# Reading a minibinder's interface with a fimbrial protein

The target is a fimbrial protein from Yersiniaceae.

Target sequence: MKKLSMACRAVPLALLFTGGLAQAQDVPIVFKANIVETTCTMKVTGGTGDGQNNTLKIGVGGKVGLDKLIAGDQATTTAAFSLDIVECPGSLQKLKTSVNGSVSEIPTGIKNNIAQGDGGAQFIGVSIARTSAPDKPFKINSTTDAERLVWTETEIKQDKKVNLTARLTETQANMATTGQFSALATFAFTYE

Starting binder: SDPTDEELREIYGPDRTIVPLKVVFELEPSEDDLDIWREGRAELERQMNEEIEKAPESEKDHVREMFEMNLANADKVIKVYQ

Backbone model:
Amino acid sequence: MKKLSMACRAVPLALLFTGGLAQAQDVPIVFKANIVETTCTMKVTGGTGDGQNNTLKIGVGGKVGLDKLIAGDQATTTAAFSLDIVECPGSLQKLKTSVNGSVSEIPTGIKNNIAQGDGGAQFIGVSIARTSAPDKPFKINSTTDAERLVWTETEIKQDKKVNLTARLTETQANMATTGQFSALATFAFTYE
Amino acid sequence: SDPTDEELREIYGPDRTIVPLKVVFELEPSEDDLDIWREGRAELERQMNEEIEKAPESEKDHVREMFEMNLANADKVIKVYQ
Repeated sequence: MKKLSMACRAVPLALLFTGGLAQAQDVPIVFKANIVETTCTMKVTGGTGDGQNNTLKIGVGGKVGLDKLIAGDQATTTAAFSLDIVECPGSLQKLKTSVNGSVSEIPTGIKNNIAQGDGGAQFIGVSIARTSAPDKPFKINSTTDAERLVWTETEIKQDKKVNLTARLTETQANMATTGQFSALATFAFTYE
Repeated sequence: SDPTDEELREIYGPDRTIVPLKVVFELEPSEDDLDIWREGRAELERQMNEEIEKAPESEKDHVREMFEMNLANADKVIKVYQ
């Protein structure tokens, strides 16, 4: 074989470009169809934060007595907040809200994120209900209308909010232990 | 086990509305101390005043209303132990 001068060096570069060029530059672009979706701007009022990342303390100064919890005392085991409509499209007809989170030992209670080994309280959950219907807590992670918040026309068009109550509950009777509690309730909104 | 905020955004996408709420408390032994309850009430009132001040004017009454519902609960507890 003869000289490997100019032509051999060009061939390796051409092969590298040919391989990469043919496949990488023709990747399909996936577009999201934003023109048919309706969205609202929602926020929480109650507790502390900016409405998009709020912290709600239950109890007096964030403290709950175990005897009050066992007795079902509402003053120390609940805290009020609201879900507010900041802005929705005028064409909105239906608004539904699921309460998402890590499920406790009961299907309507959100689990403590603090482990027992880290000083977390055990056998405690947080349930969320309409303040007007405290005995009907939402099922965690449910998209069934009977088990989630289905906004009324009055709440959507006139009130622009719904008052909710967070309530501590024992997930197993007489088994609750003292300690820290932290749970994340994620409100997911569906527009129909 | 528990989904993170990032995991929830991946499930619902950036064009869906999700609003997180962190719920916290400390479950105490069944001892009551009036000073602890008064300090807790004072902190809640301080938080109310801060949240009212930073809220838009049109929302200040709503912010106050939500905090006052929770302050009324604190007052019930303090009244029992006076």

Every structure and outcome here is a computational prediction, and none comes from an experiment.

## The binder's strand and the loop after it

Q: What does F25L/E31V do to the starting design?

A: It is predicted to improve binding greatly, and becomes the baseline. On the binder's strand, L25 keeps phenylalanine's contacts with target I58, V64, L168 and F181, but no longer reaches I124. In the loop, E31 has no steady partner, whereas V31 rests against target K63. Nearby, binder E26 gains a salt bridge to K63, and binder P29 a backbone hydrogen bond to target L66. Neither change can be credited alone.

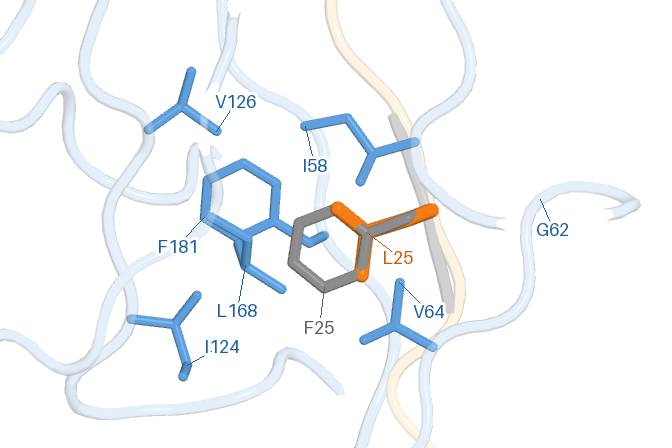
F25L, with the old side chain gray, the new one orange, and target residues including I58, V64 and F181 blue. Each close-up shows one of several predicted models, with close polar atoms joined by dashes; the text goes by what most predictions agree on, which may be fewer bonds.

Q: How does V31R fare in that loop?

A: Predicted binding is sharply reduced, so valine stays. Arginine replaces the packing against target K63 with a nearby like charge, and binder P29 loses its backbone bonds to target L66 and D67. Repulsion probably unsettles the loop.

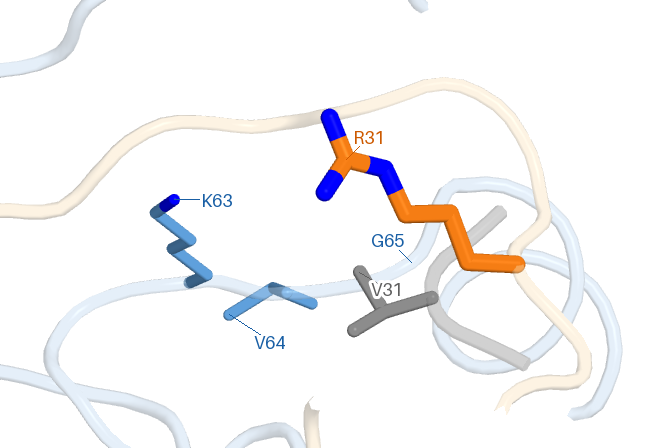
V31R beside target K63, V64 and G65.

## The helical face

Q: What follows from D5I/M69Y, in the first and third helices?

A: The pair is predicted to impair binding and is dropped. D5 has no steady contact, and I5 only grazes target Q52. Y69 touches target A79 as well as methionine's partner A80, but binder N70 loses its packing against A80. This design alone cannot assign the blame.

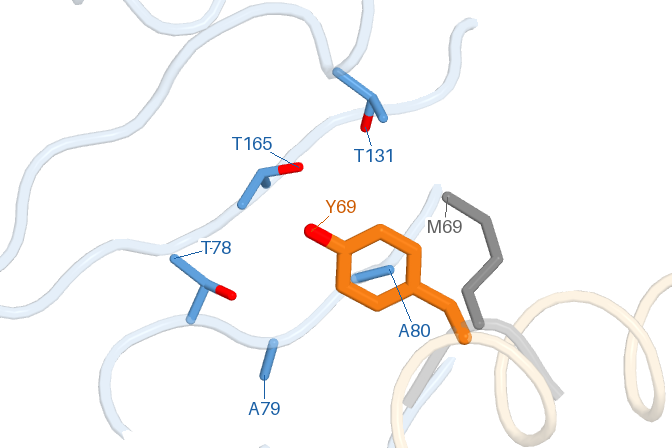
M69Y near target T78, A79 and A80.

Q: Does R41K, in the second helix, matter?

A: Predicted binding is unchanged, and the baseline keeps arginine. Both side chains are positive and only brush target V60. The salt bridge from binder E26 to target K63 disappears without evident cost.

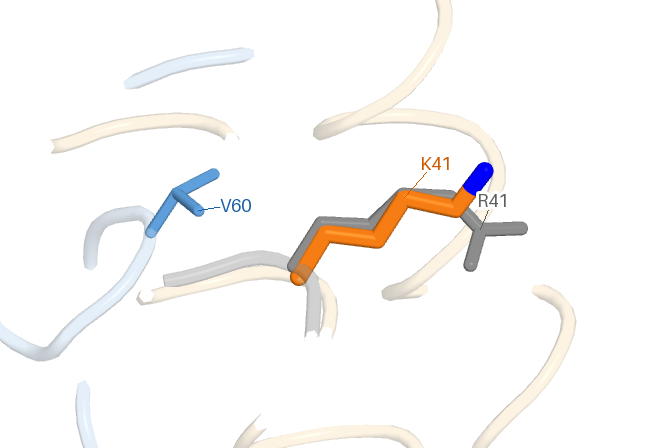
R41K beside target V60.

Q: What does M69Y do alone?

A: It is predicted to be harmful, so methionine stays. Either residue lies against target A80, but tyrosine again costs binder N70 its packing there. The rigid ring may crowd a spot that suits flexible methionine, and this change could account for the earlier pair's decline.

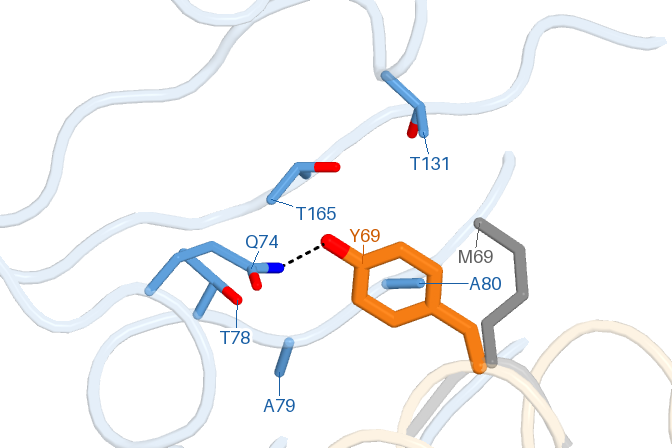
M69Y with target Q74, A79, A80 and T131.

Q: And Q47E, in the second helix?

A: Predicted binding is improved, and this design becomes the baseline. Glutamate keeps glutamine's contact with target T48 and adds a salt bridge to target K57, which binder E43 now pairs with too. The likely benefit is a complementary charge with almost no change in shape.

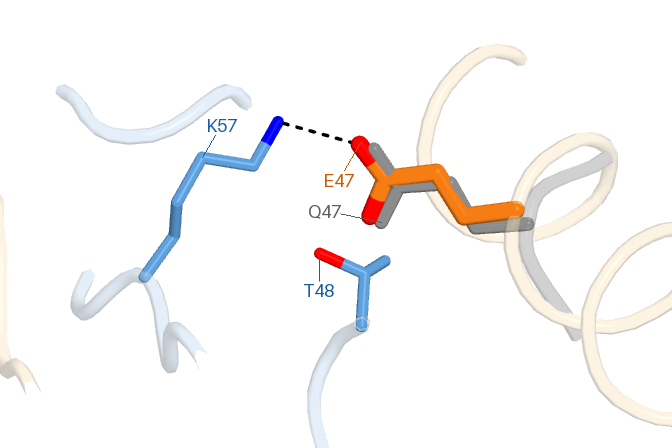
Q47E with target T48 and K57.

## Along the strand and its flanks

Q: What happens with V23I, in the middle of the strand?

A: It is predicted to be harmless, but is not carried forward. Isoleucine meets the same hydrophobic target residues, I58 and V126, and keeps the backbone bond to A183. Its extra carbon finds no new partner.

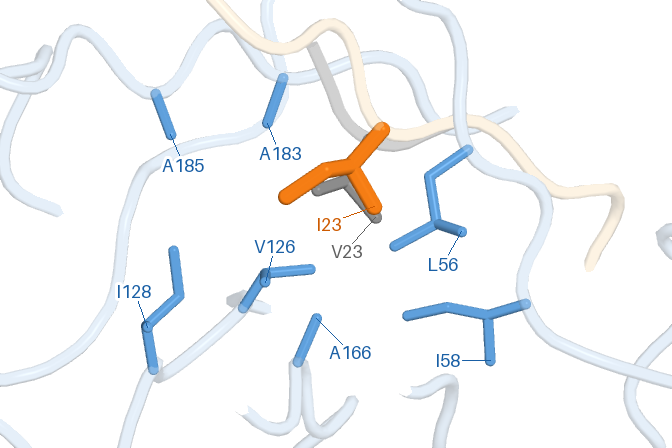
V23I among target I58, V126 and A183.

Q: How about D32H, in the loop?

A: Predicted binding holds level, and aspartate stays. D32 forms a salt bridge with target K68 but sits near the like charge of target D67. Histidine trades both for a hydrogen bond to D67, while neighbouring loop contacts slip. Gains and losses may cancel.

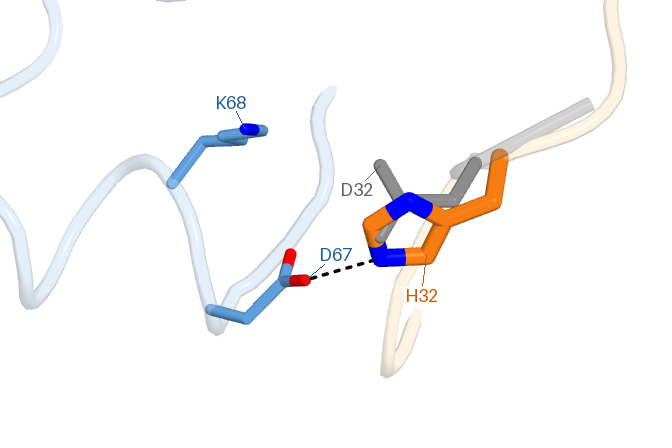
D32H beside target D67 and K68.

Q: What is the effect of V24A?

A: Predicted binding is unchanged, as is the baseline. Alanine gives up valine's contacts with target T55, K57 and S182, yet retains the backbone bonds to L56 and I58. Strand pairing seems to matter more here than the side chain.

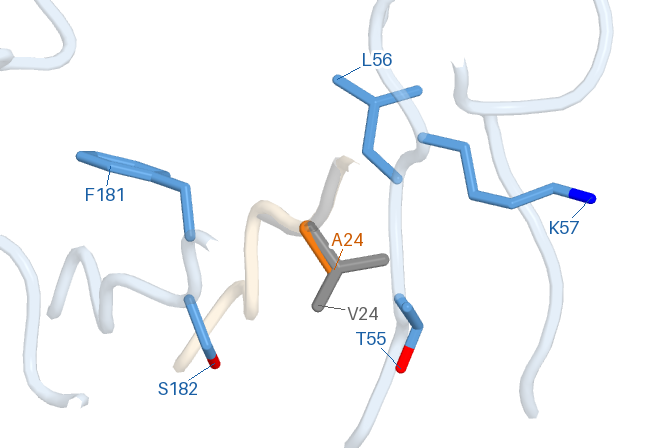
V24A near target T55, K57 and S182.

Q: Does K76W, in the third helix, make a difference?

A: It is predicted to be neutral and is left behind. Lysine skims target A75 and tryptophan leans on it more fully, but an alanine presumably offers a large ring little surface to bury.

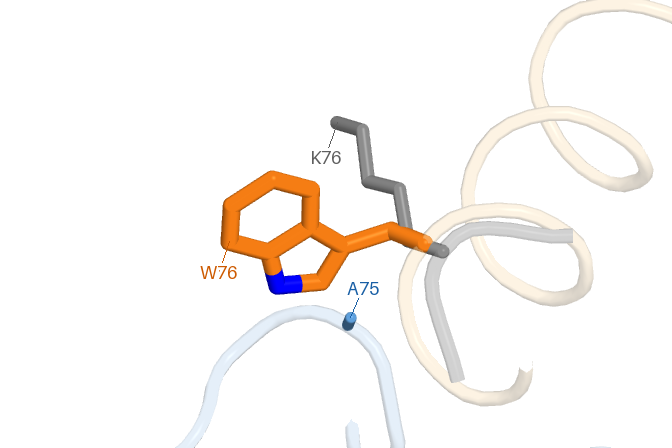
K76W beside target A75.

Q: What about I18T, early in the strand?

A: This is predicted to be harmless, and the baseline keeps isoleucine. Threonine, similarly branched, preserves the contacts with target T186 and A188, suggesting that the site tolerates some polarity.

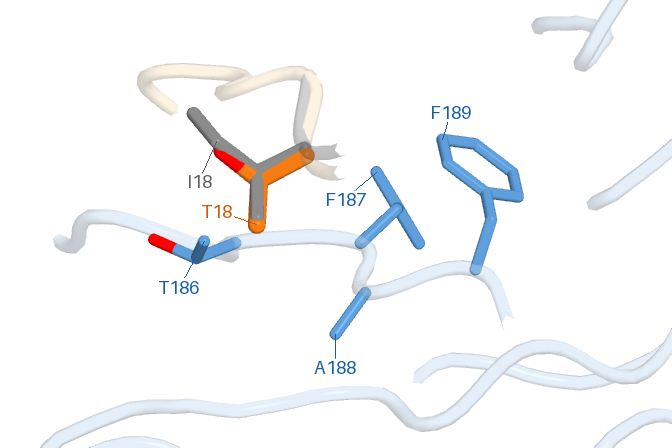
I18T alongside target T186 and A188.

Q: How does the third helix take V63L?

A: Predicted binding is reduced, so valine remains. V63 hardly reaches target T45. Leucine makes fuller contact, but binder M66 loses touch with target A80. The added bulk may disturb how the helix sits.

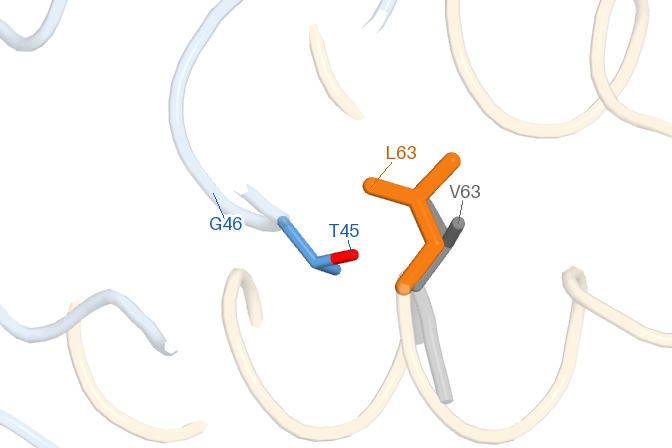
V63L near target T45 and G46.

Q: Back on the strand, what does E26L do?

A: It leaves predicted binding about the same and is not kept. The backbone bonds to target G62 and V64 persist, and leucine adds contact with target G179 and Q180. Binder E28 loses its salt bridge to target K63, perhaps offsetting that gain.

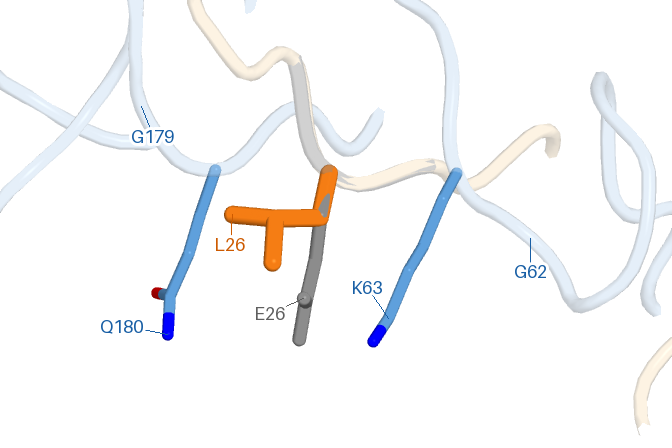
E26L among target G62, K63, G179 and Q180.

## The helices and the strand's far end

Q: What comes of L8H/E43D?

A: The pair is predicted to be harmless, and the baseline stands. In the first helix, neither L8 nor H8 has a steady partner. In the second, the shorter D43 loses glutamate's salt bridge to target K57, so that bridge appears dispensable with binder E47 present.

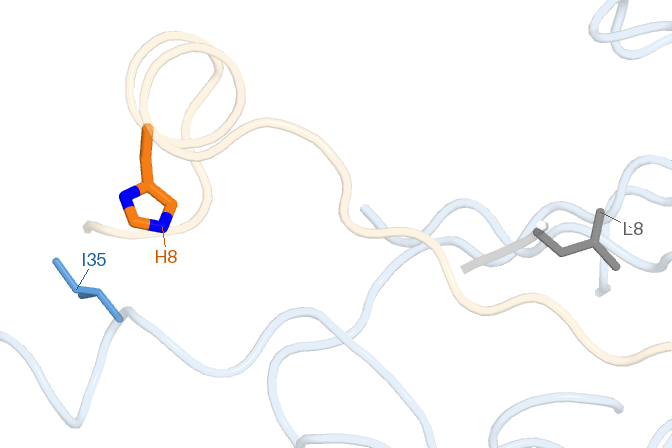
L8H, with the old binder laid onto the new pose, and target I35.

Q: And W37L, in the second helix?

A: It is predicted to be helpful and joins the baseline. Leucine contacts target V60, as tryptophan does. Elsewhere, binder L27, V31 and I36 gain contacts with target L69, V64 and K63 respectively, while binder D32 loses both its attraction to target K68 and its repulsion from D67. The smaller side chain may let this region settle closer.

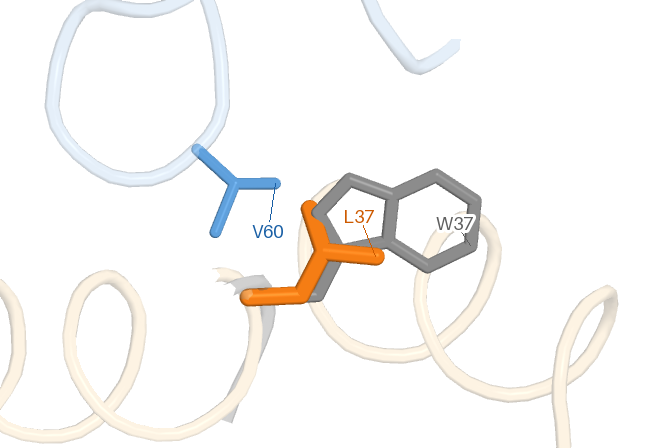
W37L beside target V60.

Q: How does L27Y/A74L fare?

A: It is predicted to impair binding severely and is discarded. On the strand, Y27 keeps most of leucine's partners, but loses target L66 and adds packing with G179. In the third helix, L74 only grazes target V60, where alanine sits snugly. Binder E26 and E28 lose their backbone bonds to target V64. Extra bulk probably disrupts strand pairing, though either change could be responsible.

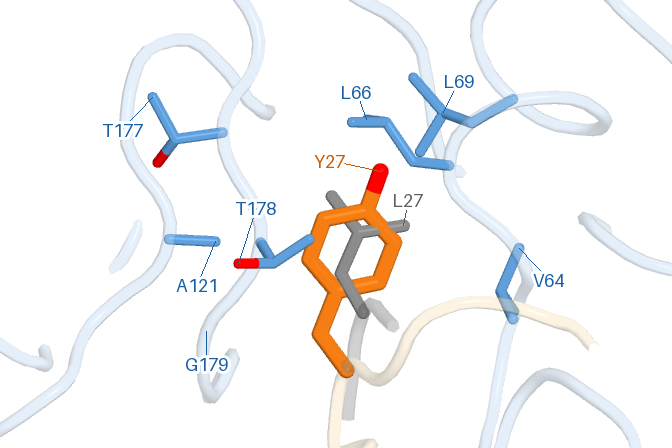
L27Y among target V64, L66, L69, A121 and T178.

Q: What does S30F do in the loop?

A: Predicted binding is unchanged, so serine stays. S30 lightly touches target G65 and D67, while phenylalanine lies against D67. A charged partner probably offers the ring little hydrophobic reward.

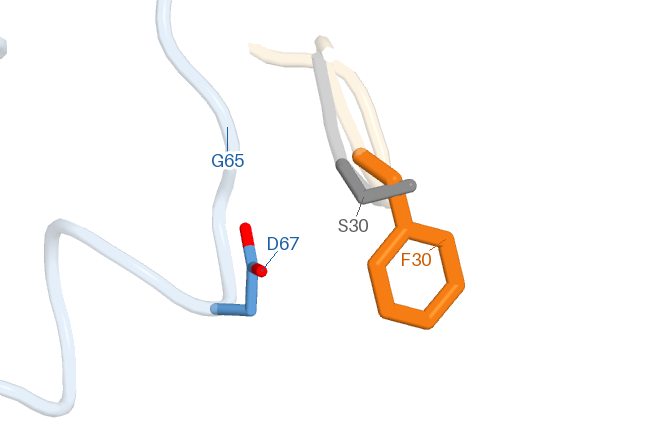
S30F near target G65 and D67.

## The whole interface

The best design carries F25L/E31V/W37L/Q47E. Its predicted binding is greatly improved over the start, and its interface is modelled with confidence.

Final binder: SDPTDEELREIYGPDRTIVPLKVVLELEPSVDDLDILREGRAELEREMNEEIEKAPESEKDHVREMFEMNLANADKVIKVYQ

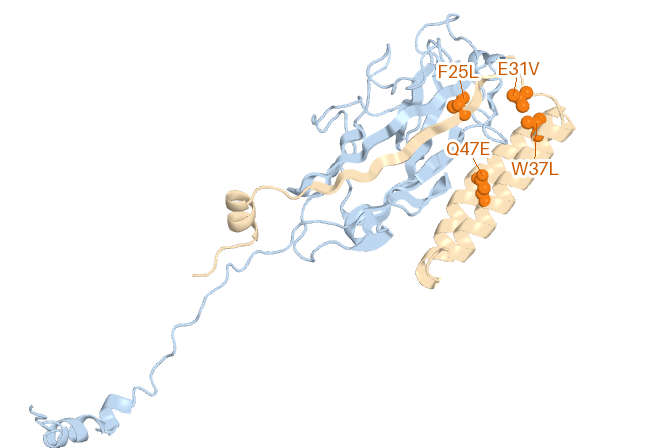
The final complex, with the target pale blue, the binder pale orange, and side chains that differ from the start as orange spheres.

The predictions favor a binder strand, T17 to E28, that pairs its backbone with target strands on both sides and presents V19, L21, V23, L25 and L27 to hydrophobic residues. Position 23 accepts valine or isoleucine, and positions 18, 24 and 26 tolerate the side chains tried.

Around that strand, they favor valine over arginine at binder position 31 beside target K63, leucine at 37 against target V60, and glutamate at 47 facing target K57. They disfavor a positive charge at 31, the bulkier V63L and M69Y in the third helix, and enlarging 27 and 74 together. In these models, added contact alone brings little, and the better designs match local charge while preserving strand pairing and neighbouring packing.